Student: The target is a thioredoxin fold domain-containing protein from Gammaproteobacteria: MQGALLLSLLLVAPSLFGETPGRDTYIFSVPFSSNLQSDGGLAGDSRIPMILMFSADDCPYCVVMESDHLVPLLRNSEYDGLVLIRKIHLGDTEKIVGFSGEKMTSAGVGSSYGVWLTPTLLFLDRKGVEIQQRIIGLGVRDFVNGEIDESIMAAIEVLSE

The starting design is an 82-residue minibinder: DKVYNVKLTKEERREYQQEIEKFAEKRGLLPMTEKELDKFAKEMKKRIRKKFGKDEEKFKKVMSYFQKKVKDMREIIREAAQ

Predicted starting complex, target first:
């Protein structure tokens, strides 16, 4: 009997289940920003908002926000090209480039926004101006994905005006 | 009671988060232990009653939202303590 049908089935099966890597299989964490001006420019060039997550060491709520809400958002192709997501770590001592091009600590960025709690999500335009209501802490698990989605879509609307 | 919808409007969430921010400005941290969470919950319930208590429907909604948040925080704290 011809083995061609079996070879066709084998070729299809490997392709469907593992040999075609997708973008979402490589995303395990929210990328850090070392240059908020450059990241703001990337978002602004596409007229999309930037989500900036403030994080810290020994922050179980930060782990949940990132792993259960933001990483899945990054892996979801429906959001491709709709939002840029970055994090900074309040405890980091290395300076980063702020939205105005000045070198500053992550704690300095936090102070400039009045951010004292982690996690906090800011919804920003290219210049770091807050264009939607921030999310402080984790919110309620059942609703936080919806709150993030609403803020992204409203921010896109503001930026498209 | 299953009657309440804990999802807040944007304005309700803004007012609620203002009270969280006032707490953070004085304390600096979200609770990391169950004892800290109980103190946080007690203080925030007082703030929610003061801020929203004159509108009973809004007060019930914000309080239910907050109580659900405290439940979520407690689960996270317990998992982190393992």
């Amino acid at each position: 009997m011809q083995g061609a049908l079996l070879l066709s089935l084998l070729l299809v099966a490997p392709s469907l289940f593992g040999e075609t890597p997708g973008r979402d299989t490589y995303i395990f964490s929210v990328p850090f920003s070392s240059n908020l001006q450059s990241d703001g420019g990337l978002a602004g060039d596409s007229r999309i908002p930037m989500i900036l997550m403030f994080s810290a060491d020994d922050c179980p709520y930060c782990v949940v926000m990132e792993s259960d809400h933001l990483v899945p958002l990054l892996r979801n192709s429906e959001y491709d090209g709709l939002v840029l997501i970055r994090k900074i770590h309040l405890g980091d001592t290395e300076k980063i480039v702020g939205f105005s091009g000045e070198k500053m600590t992550s704690a300095g960025v936090g102070s400039s926004y009045g951010v004292w709690l982690t996690p906090t999500l800011l919804f920003l335009d290219r210049k770091g101006v807050e264009i939607q209501q921030r999310i402080i802490g984790l919110g309620v698990r059942d609703f936080v994905n919806g709150e993030i989605d609403e803020s992204i879509m409203a921010a896109i609307e503001v930026l498209s005006e | 009671d299953k009657v309440y919808n804990v999802k807040l409007t944007k304005e309700e969430r803004r007012e609620y988060q203002q009270e969280i921010e006032k707490f953070a400005e004085k304390r600096g941290l979200l609770p990391m232990t169950e004892k800290e969470l109980d103190k946080f919950a007690k203080e925030m319930k007082k703030r929610i009653r003061k801020k929203f208590g004159k509108d009973e429907e809004k007060f019930k909604k914000v309080m239910s939202y907050f109580q659900k948040k405290v439940k979520d925080m407690r689960e996270i704290i317990r998992e982190a303590a393992q």

How does it sit?

Tutor: Every structure and binding outcome here is computed, not measured. On the binder's second helix, Gln17 hydrogen-bonds to the backbone of target Arg134 and Ile136. On its fourth, Tyr65 rests against target Val140 and Phe143, while Met73 and Ile76 meet target Tyr61. The binder's Leu30 to Met32 loop lies against target Pro60, Tyr61 and Leu117. We call the best design so far the template.

Student: What does p.Gly28Phe do? This loop glycine grazes target Trp116 and Leu117.

Tutor: The mutant is predicted to bind more weakly. The ring adds no firm contact, and among other shifts, binder Gln17 loses its bond to target Arg134. Perhaps the loop needs glycine's flexibility.

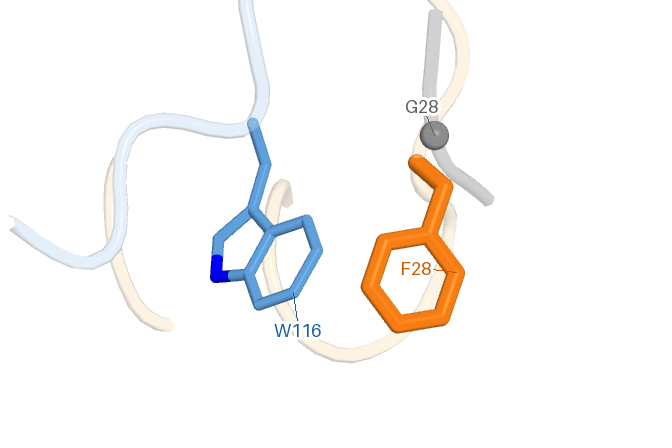
The substitution p.Gly28Phe beside target Trp116, with the old side chain gray, the new one orange and target residues blue. Throughout, dashed lines are the polar contacts of just the one model drawn; the discussion ignores those that don't recur across predictions.

Student: And p.Tyr16Phe, at a second-helix position without steady target contact?

Tutor: It is predicted to be beneficial and enters the template. Phenylalanine makes no steady contact either, so the interface does not explain the gain.

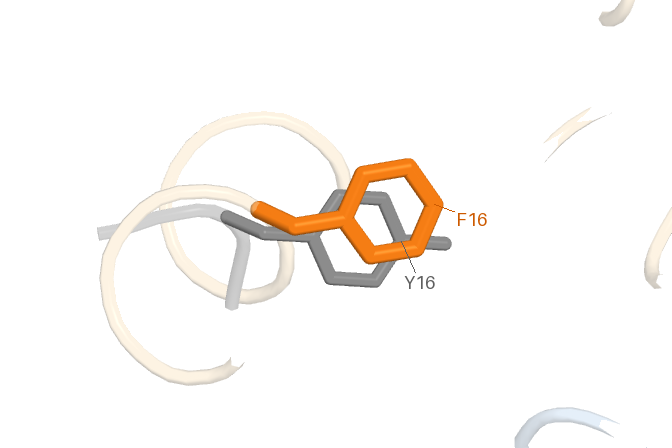
The site of p.Tyr16Phe, with no target residue near enough to draw.

Student: What about p.Arg14Lys, p.Ala24Val and p.Glu25Ala together? Along that helix, Arg14 meets target Gln133, Ala24 meets target Leu117, and Glu25 brushes target Trp116.

Tutor: This mutant is far less likely to bind, by the model, and cannot be placed reliably. Branched valine might crowd the target or strain the helix, but no substitution can be singled out.

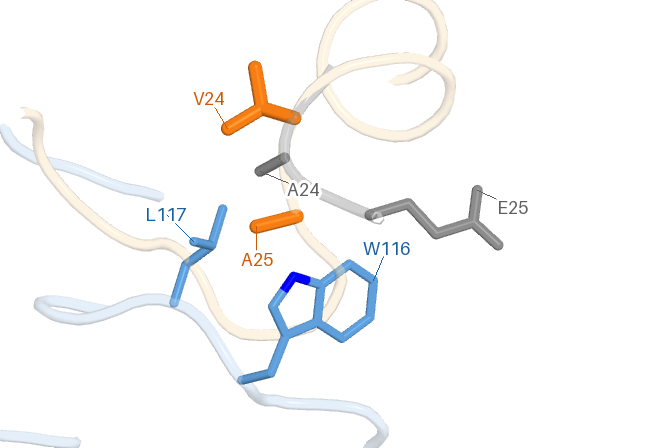
The substitutions p.Ala24Val and p.Glu25Ala, laid onto the template's pose near target Trp116 and Leu117.

Student: How do p.Gln17Trp and p.Gly28Trp fare? Gln17 bonds to the target backbone, and Gly28 skims target Trp116 and Leu117.

Tutor: They are predicted to be severely damaging, leaving the binding arrangement uncertain. Tryptophan cannot both donate and accept hydrogen bonds as glutamine does, although replacing the glycine may also contribute.

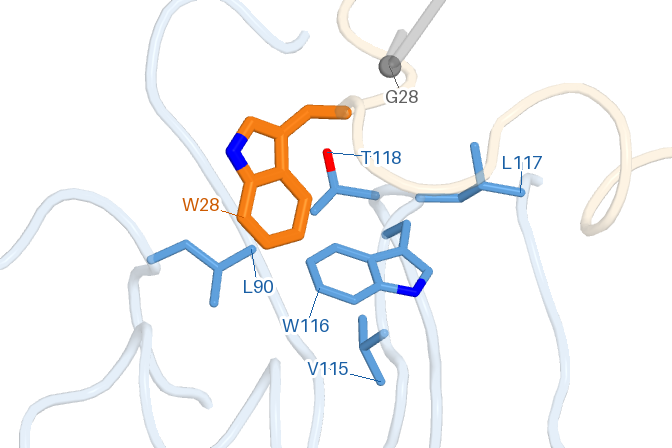
The substitution p.Gly28Trp with target Leu90, Val115, Trp116, Leu117 and Thr118.

Student: Lys10, on the second helix, hydrogen-bonds to target Gln132. What follows from p.Lys10Arg?

Tutor: A poorer predicted binder. Arginine keeps that bond and reaches target Glu150, while binder Lys68 gains a salt bridge to target Asp142 and binder Ile76 leaves target Arg141. These changes offer no clear explanation.

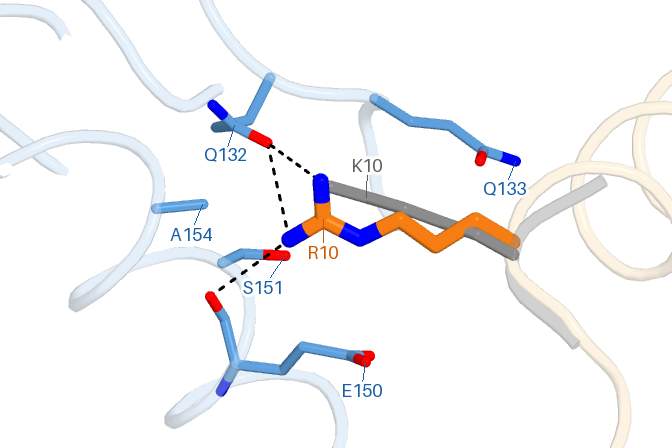
The substitution p.Lys10Arg with target Gln132, Gln133, Glu150, Ser151 and Ala154.

Student: And p.Lys2Leu with p.Glu25Leu? Lys2, on the first helix, has no lasting target contact, and Glu25 only brushes target Trp116.

Tutor: The pair is predicted to be deleterious. Leu25 settles against the tryptophan, but binder Leu30 comes away from target Leu117, so one hydrophobic contact may cost another.

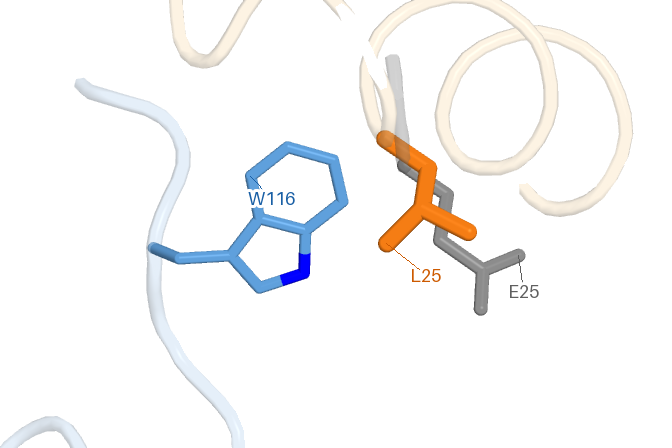
The substitution p.Glu25Leu beside target Trp116.

Student: Arg13, on the second helix, forms a salt bridge with target Glu147. What does p.Arg13Phe do?

Tutor: The mutant is predicted to bind far more weakly and has no dependable placement. A neutral ring cannot pair with a carboxylate, which suggests that the positive charge matters.

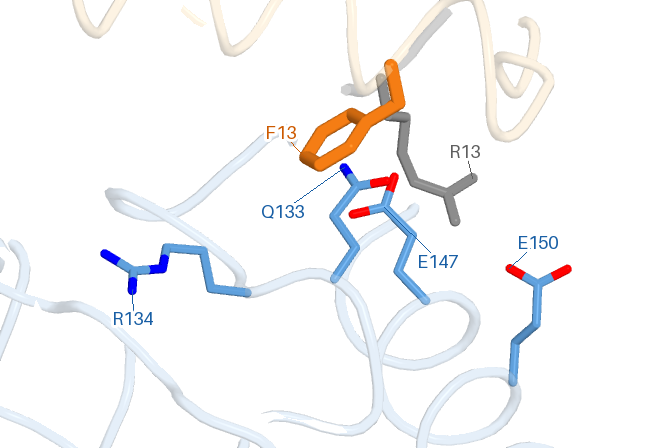
The substitution p.Arg13Phe, laid onto the template's pose near target Gln133, Arg134, Glu147 and Glu150.

Student: What of p.Lys68Phe, p.Lys69Asp and p.Met73Tyr on the fourth helix? Lys68 leans on target Val140, Lys69 skirts target Leu138 to Val140, and Met73 meets target Tyr61.

Tutor: Together they are predicted to be highly deleterious, and no convincing complex emerges. The rings may be too bulky, or aspartate may suit that nonpolar target loop poorly.

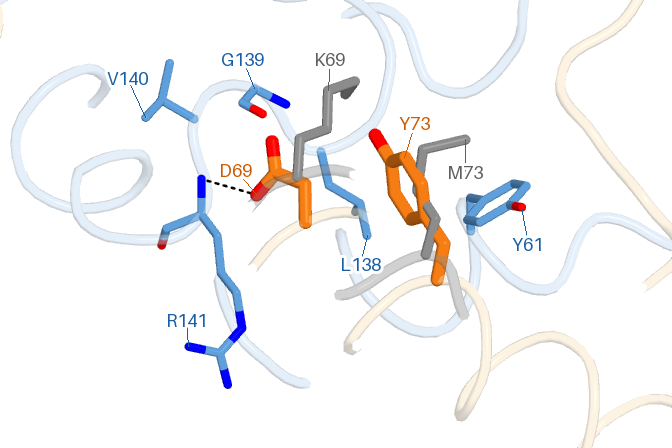
The substitutions p.Met73Tyr and p.Lys69Asp with target Tyr61 and Leu138 to Arg141.

Student: Suppose p.Lys10Arg comes with p.Ala24Gly and p.Lys68Leu? The old residues contact target Gln132, Leu117 and Val140, respectively.

Tutor: This mutant is predicted to bind more tightly and becomes the template. Arg10 adds a salt bridge to target Glu150, and binder Glu21 gains one to target Arg134. Gly24 eases off target Leu117, while Leu68 gives target Val140 a plausibly better, fully nonpolar partner. Since arginine alone fares worse, the gain seems to need at least one companion substitution.

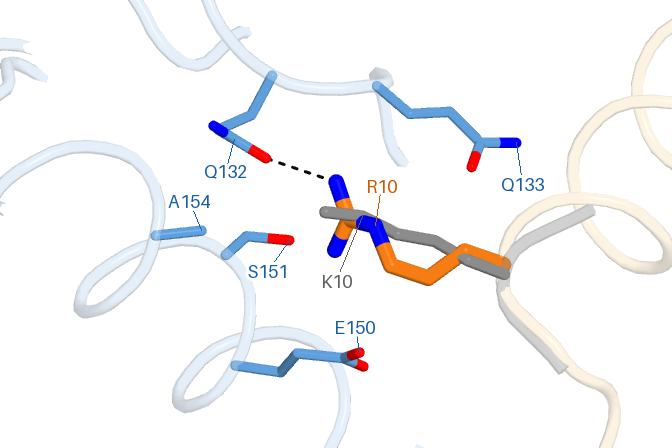
The substitution p.Lys10Arg in this combination, near target Gln132, Gln133 and Glu150.

Student: Does p.Glu56Lys matter? Glu56, on the fourth helix, has no regular partner on the target.

Tutor: It is predicted to be neutral, so the template stays. Lysine finds no partner either, which probably makes the charge reversal unimportant.

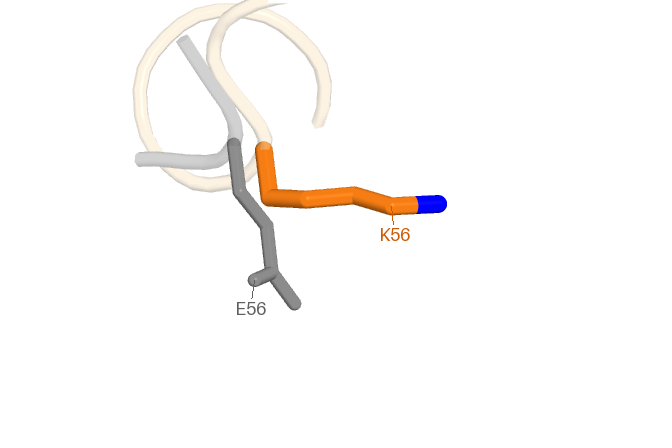
The site of p.Glu56Lys, with no target residue within drawing range.

Student: And p.Met73Leu, where methionine lies against target Tyr61?

Tutor: That gives a much poorer predicted binder. Leucine still meets the tyrosine, but binder Arg10 loses target Glu150, and binder Gln17 loses its packing against target Ile136. A shorter, branched side chain may change how the whole binder sits.

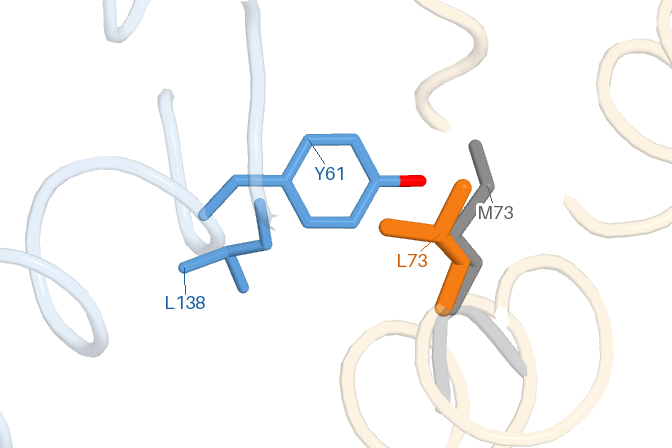
The substitution p.Met73Leu with target Tyr61 and Leu138.

Student: What about p.Gln17Met with p.Leu29Trp? Gln17 holds the backbone of target Arg134 and Ile136, and loop residue Leu29 grazes target Leu117.

Tutor: By the model, binding becomes far less likely. Met17 lies against target Ile135 and Ile136 without the hydrogen bonds, Trp29 remains peripheral, and Arg10 loses its salt bridge. The missing amide is a likely cause, though it is not isolated.

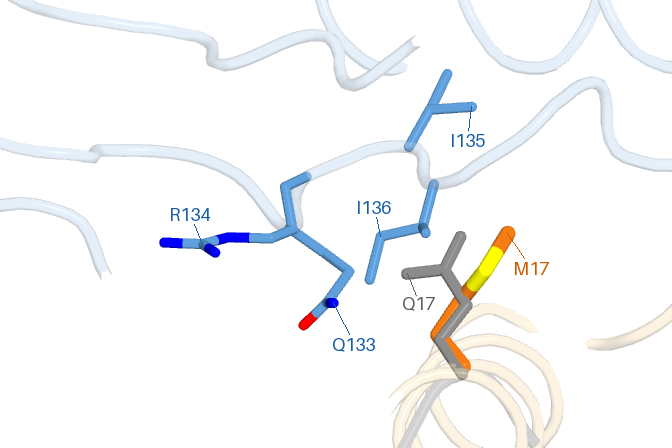
The substitution p.Gln17Met with target Gln133 to Ile136.

Student: And p.Glu25Gln with p.Lys69Met? Glu25 now lacks steady contact, while Lys69 skims target Ile136 and Leu138 to Val140.

Tutor: They are predicted to be advantageous, and both join the template. Met69 nestles against target Gly139, and Gln25 brushes target Trp116. Binder Lys7 takes over the salt bridge to target Glu150, while Arg10 and Arg13 bond to target Gln133. Methionine may suit the nonpolar loop better than lysine, but either substitution could be responsible.

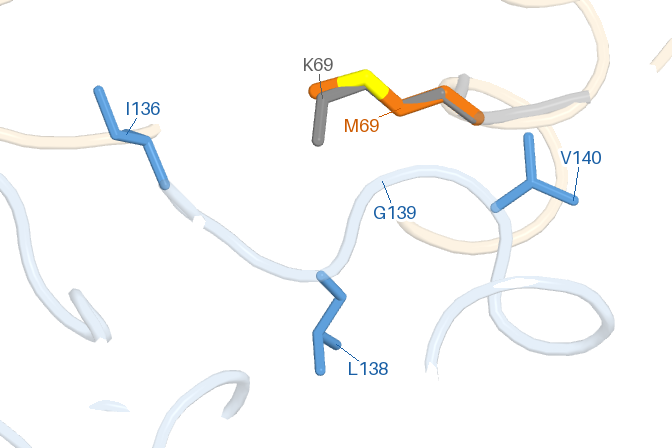
The substitution p.Lys69Met with target Ile136, Leu138, Gly139 and Val140.

Student: Asp72, on the fourth helix, touches target Arg141 and bonds to its backbone. What does p.Asp72Glu change?

Tutor: It is predicted to be tolerated, without a gain, so Asp72 stays. Glutamate also reaches target Val140 and keeps the backbone bond, so apparently either acid serves.

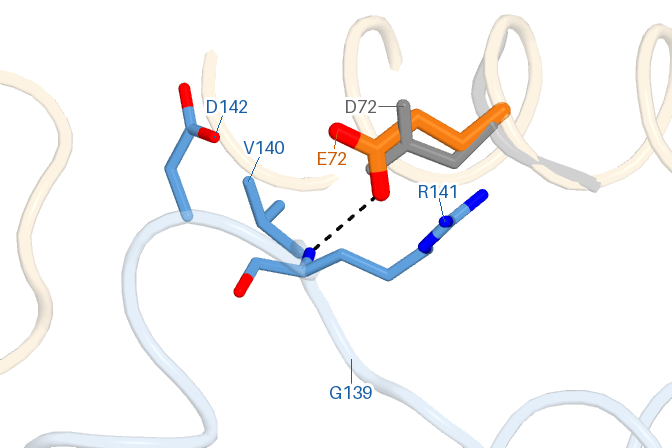
The substitution p.Asp72Glu with target Gly139 to Asp142.

Student: How about p.Arg10Tyr and p.Glu21Tyr? Arg10 bonds to target Gln132 and Gln133, while Glu21, on the same helix, pairs with target Arg134 and touches Ile136.

Tutor: The mutant is predicted to bind about as tightly, leaving the template unchanged. Tyr10 bonds to and rests on target Gln133, and Tyr21 meets target Trp116. New packing may offset the lost salt bridge.

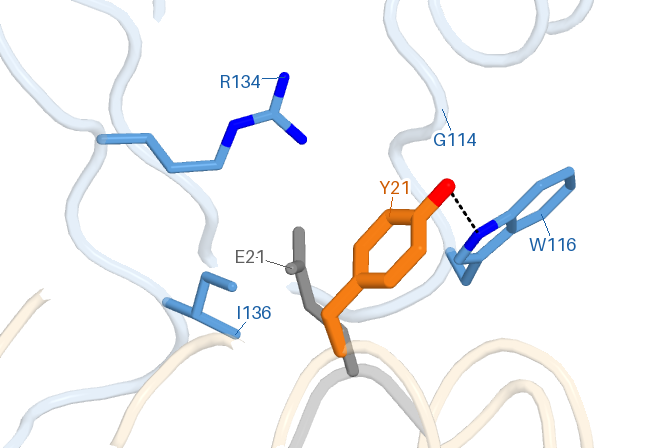
The substitution p.Glu21Tyr with target Gly114, Trp116, Arg134 and Ile136.

Student: What happens with p.Met32Thr, p.Tyr65Leu and p.Met69Thr? Met32 meets target Pro60, and Met69 meets target Gly139. Tyr65 covers target Gly139, Val140 and Phe143, bonding to the valine's backbone.

Tutor: They are predicted to be very damaging. Thr32 keeps its partner and Thr69 shifts to target Leu138. Leu65 retains only target Phe143, which binder Val6 and Lys7 no longer contact. Losing tyrosine's ring and hydroxyl may matter, but the effects cannot be separated.

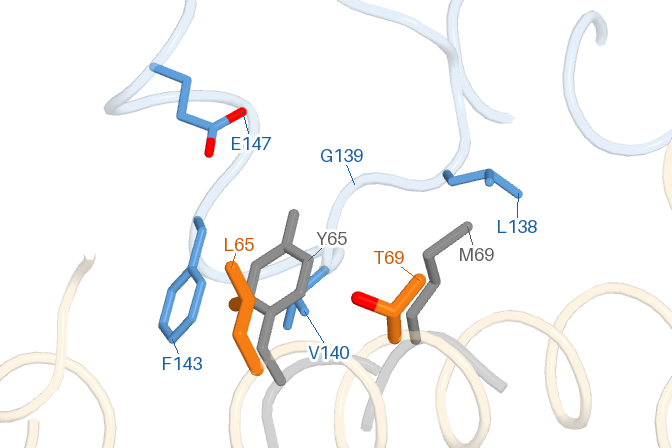
The substitutions p.Tyr65Leu and p.Met69Thr with target Leu138 to Val140, Phe143 and Glu147.

Student: And p.Ile20Tyr with p.Pro31Leu? Ile20, on the second helix, lightly touches target Leu117 and Ile136, and the backbone of loop residue Pro31 bonds to target Tyr61.

Tutor: This mutant is predicted to bind more weakly. Both new side chains pack against those same partners, yet binder Leu30 leaves target Tyr61, and Arg10 and Arg13 lose their bonds to target Gln133. The added bulk may displace established contacts.

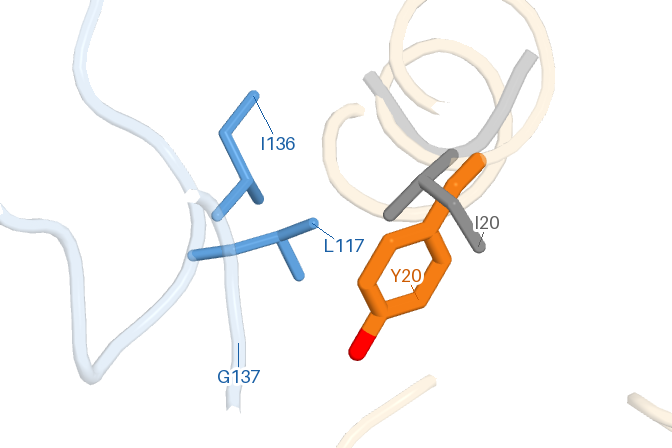
The substitution p.Ile20Tyr with target Leu117, Ile136 and Gly137.

Student: Which design is best overall?

Tutor: The template carrying p.Lys10Arg, p.Tyr16Phe, p.Ala24Gly, p.Glu25Gln, p.Lys68Leu and p.Lys69Met is a far better predicted binder than the start, with a confidently modelled interface: DKVYNVKLTREERREFQQEIEKFGQKRGLLPMTEKELDKFAKEMKKRIRKKFGKDEEKFKKVMSYFQLMVKDMREIIREAAQ

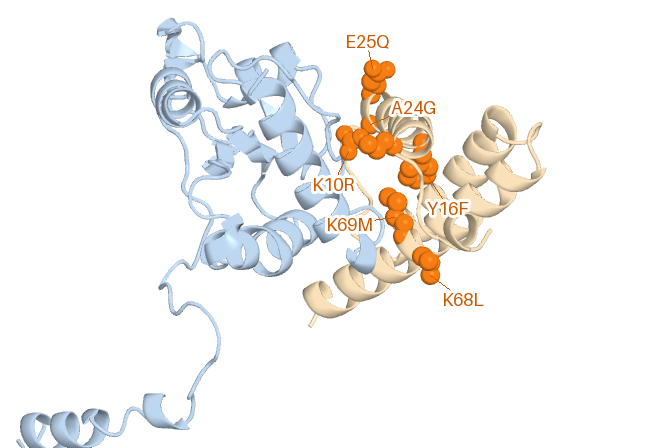
The final complex, with the target pale blue, the binder pale orange and side chains that differ from the start as orange spheres.

Student: So what does this target want from a binder?

Tutor: On the second helix, the predictions favor polar partners: a positive Arg13 for target Glu147, and the Gln17 amide for the backbone of target Arg134 and Ile136. On the fourth, they favor aromatic Tyr65 over target Gly139, Val140 and Phe143, and flexible Met73 against target Tyr61. Nonpolar Leu68 and Met69 appear to suit the target's Gly139 and Val140, though each arrives with other substitutions. Binder Leu30, Met32 and Ile76 supply further packing around target Pro60 and Tyr61.

Binder position 72 accepts either acid, and positions 10 and 21 together accept tyrosine. The predictions argue against leucine at 73, large rings at 28, and trading the polar contacts at 13 and 17 for hydrophobic bulk.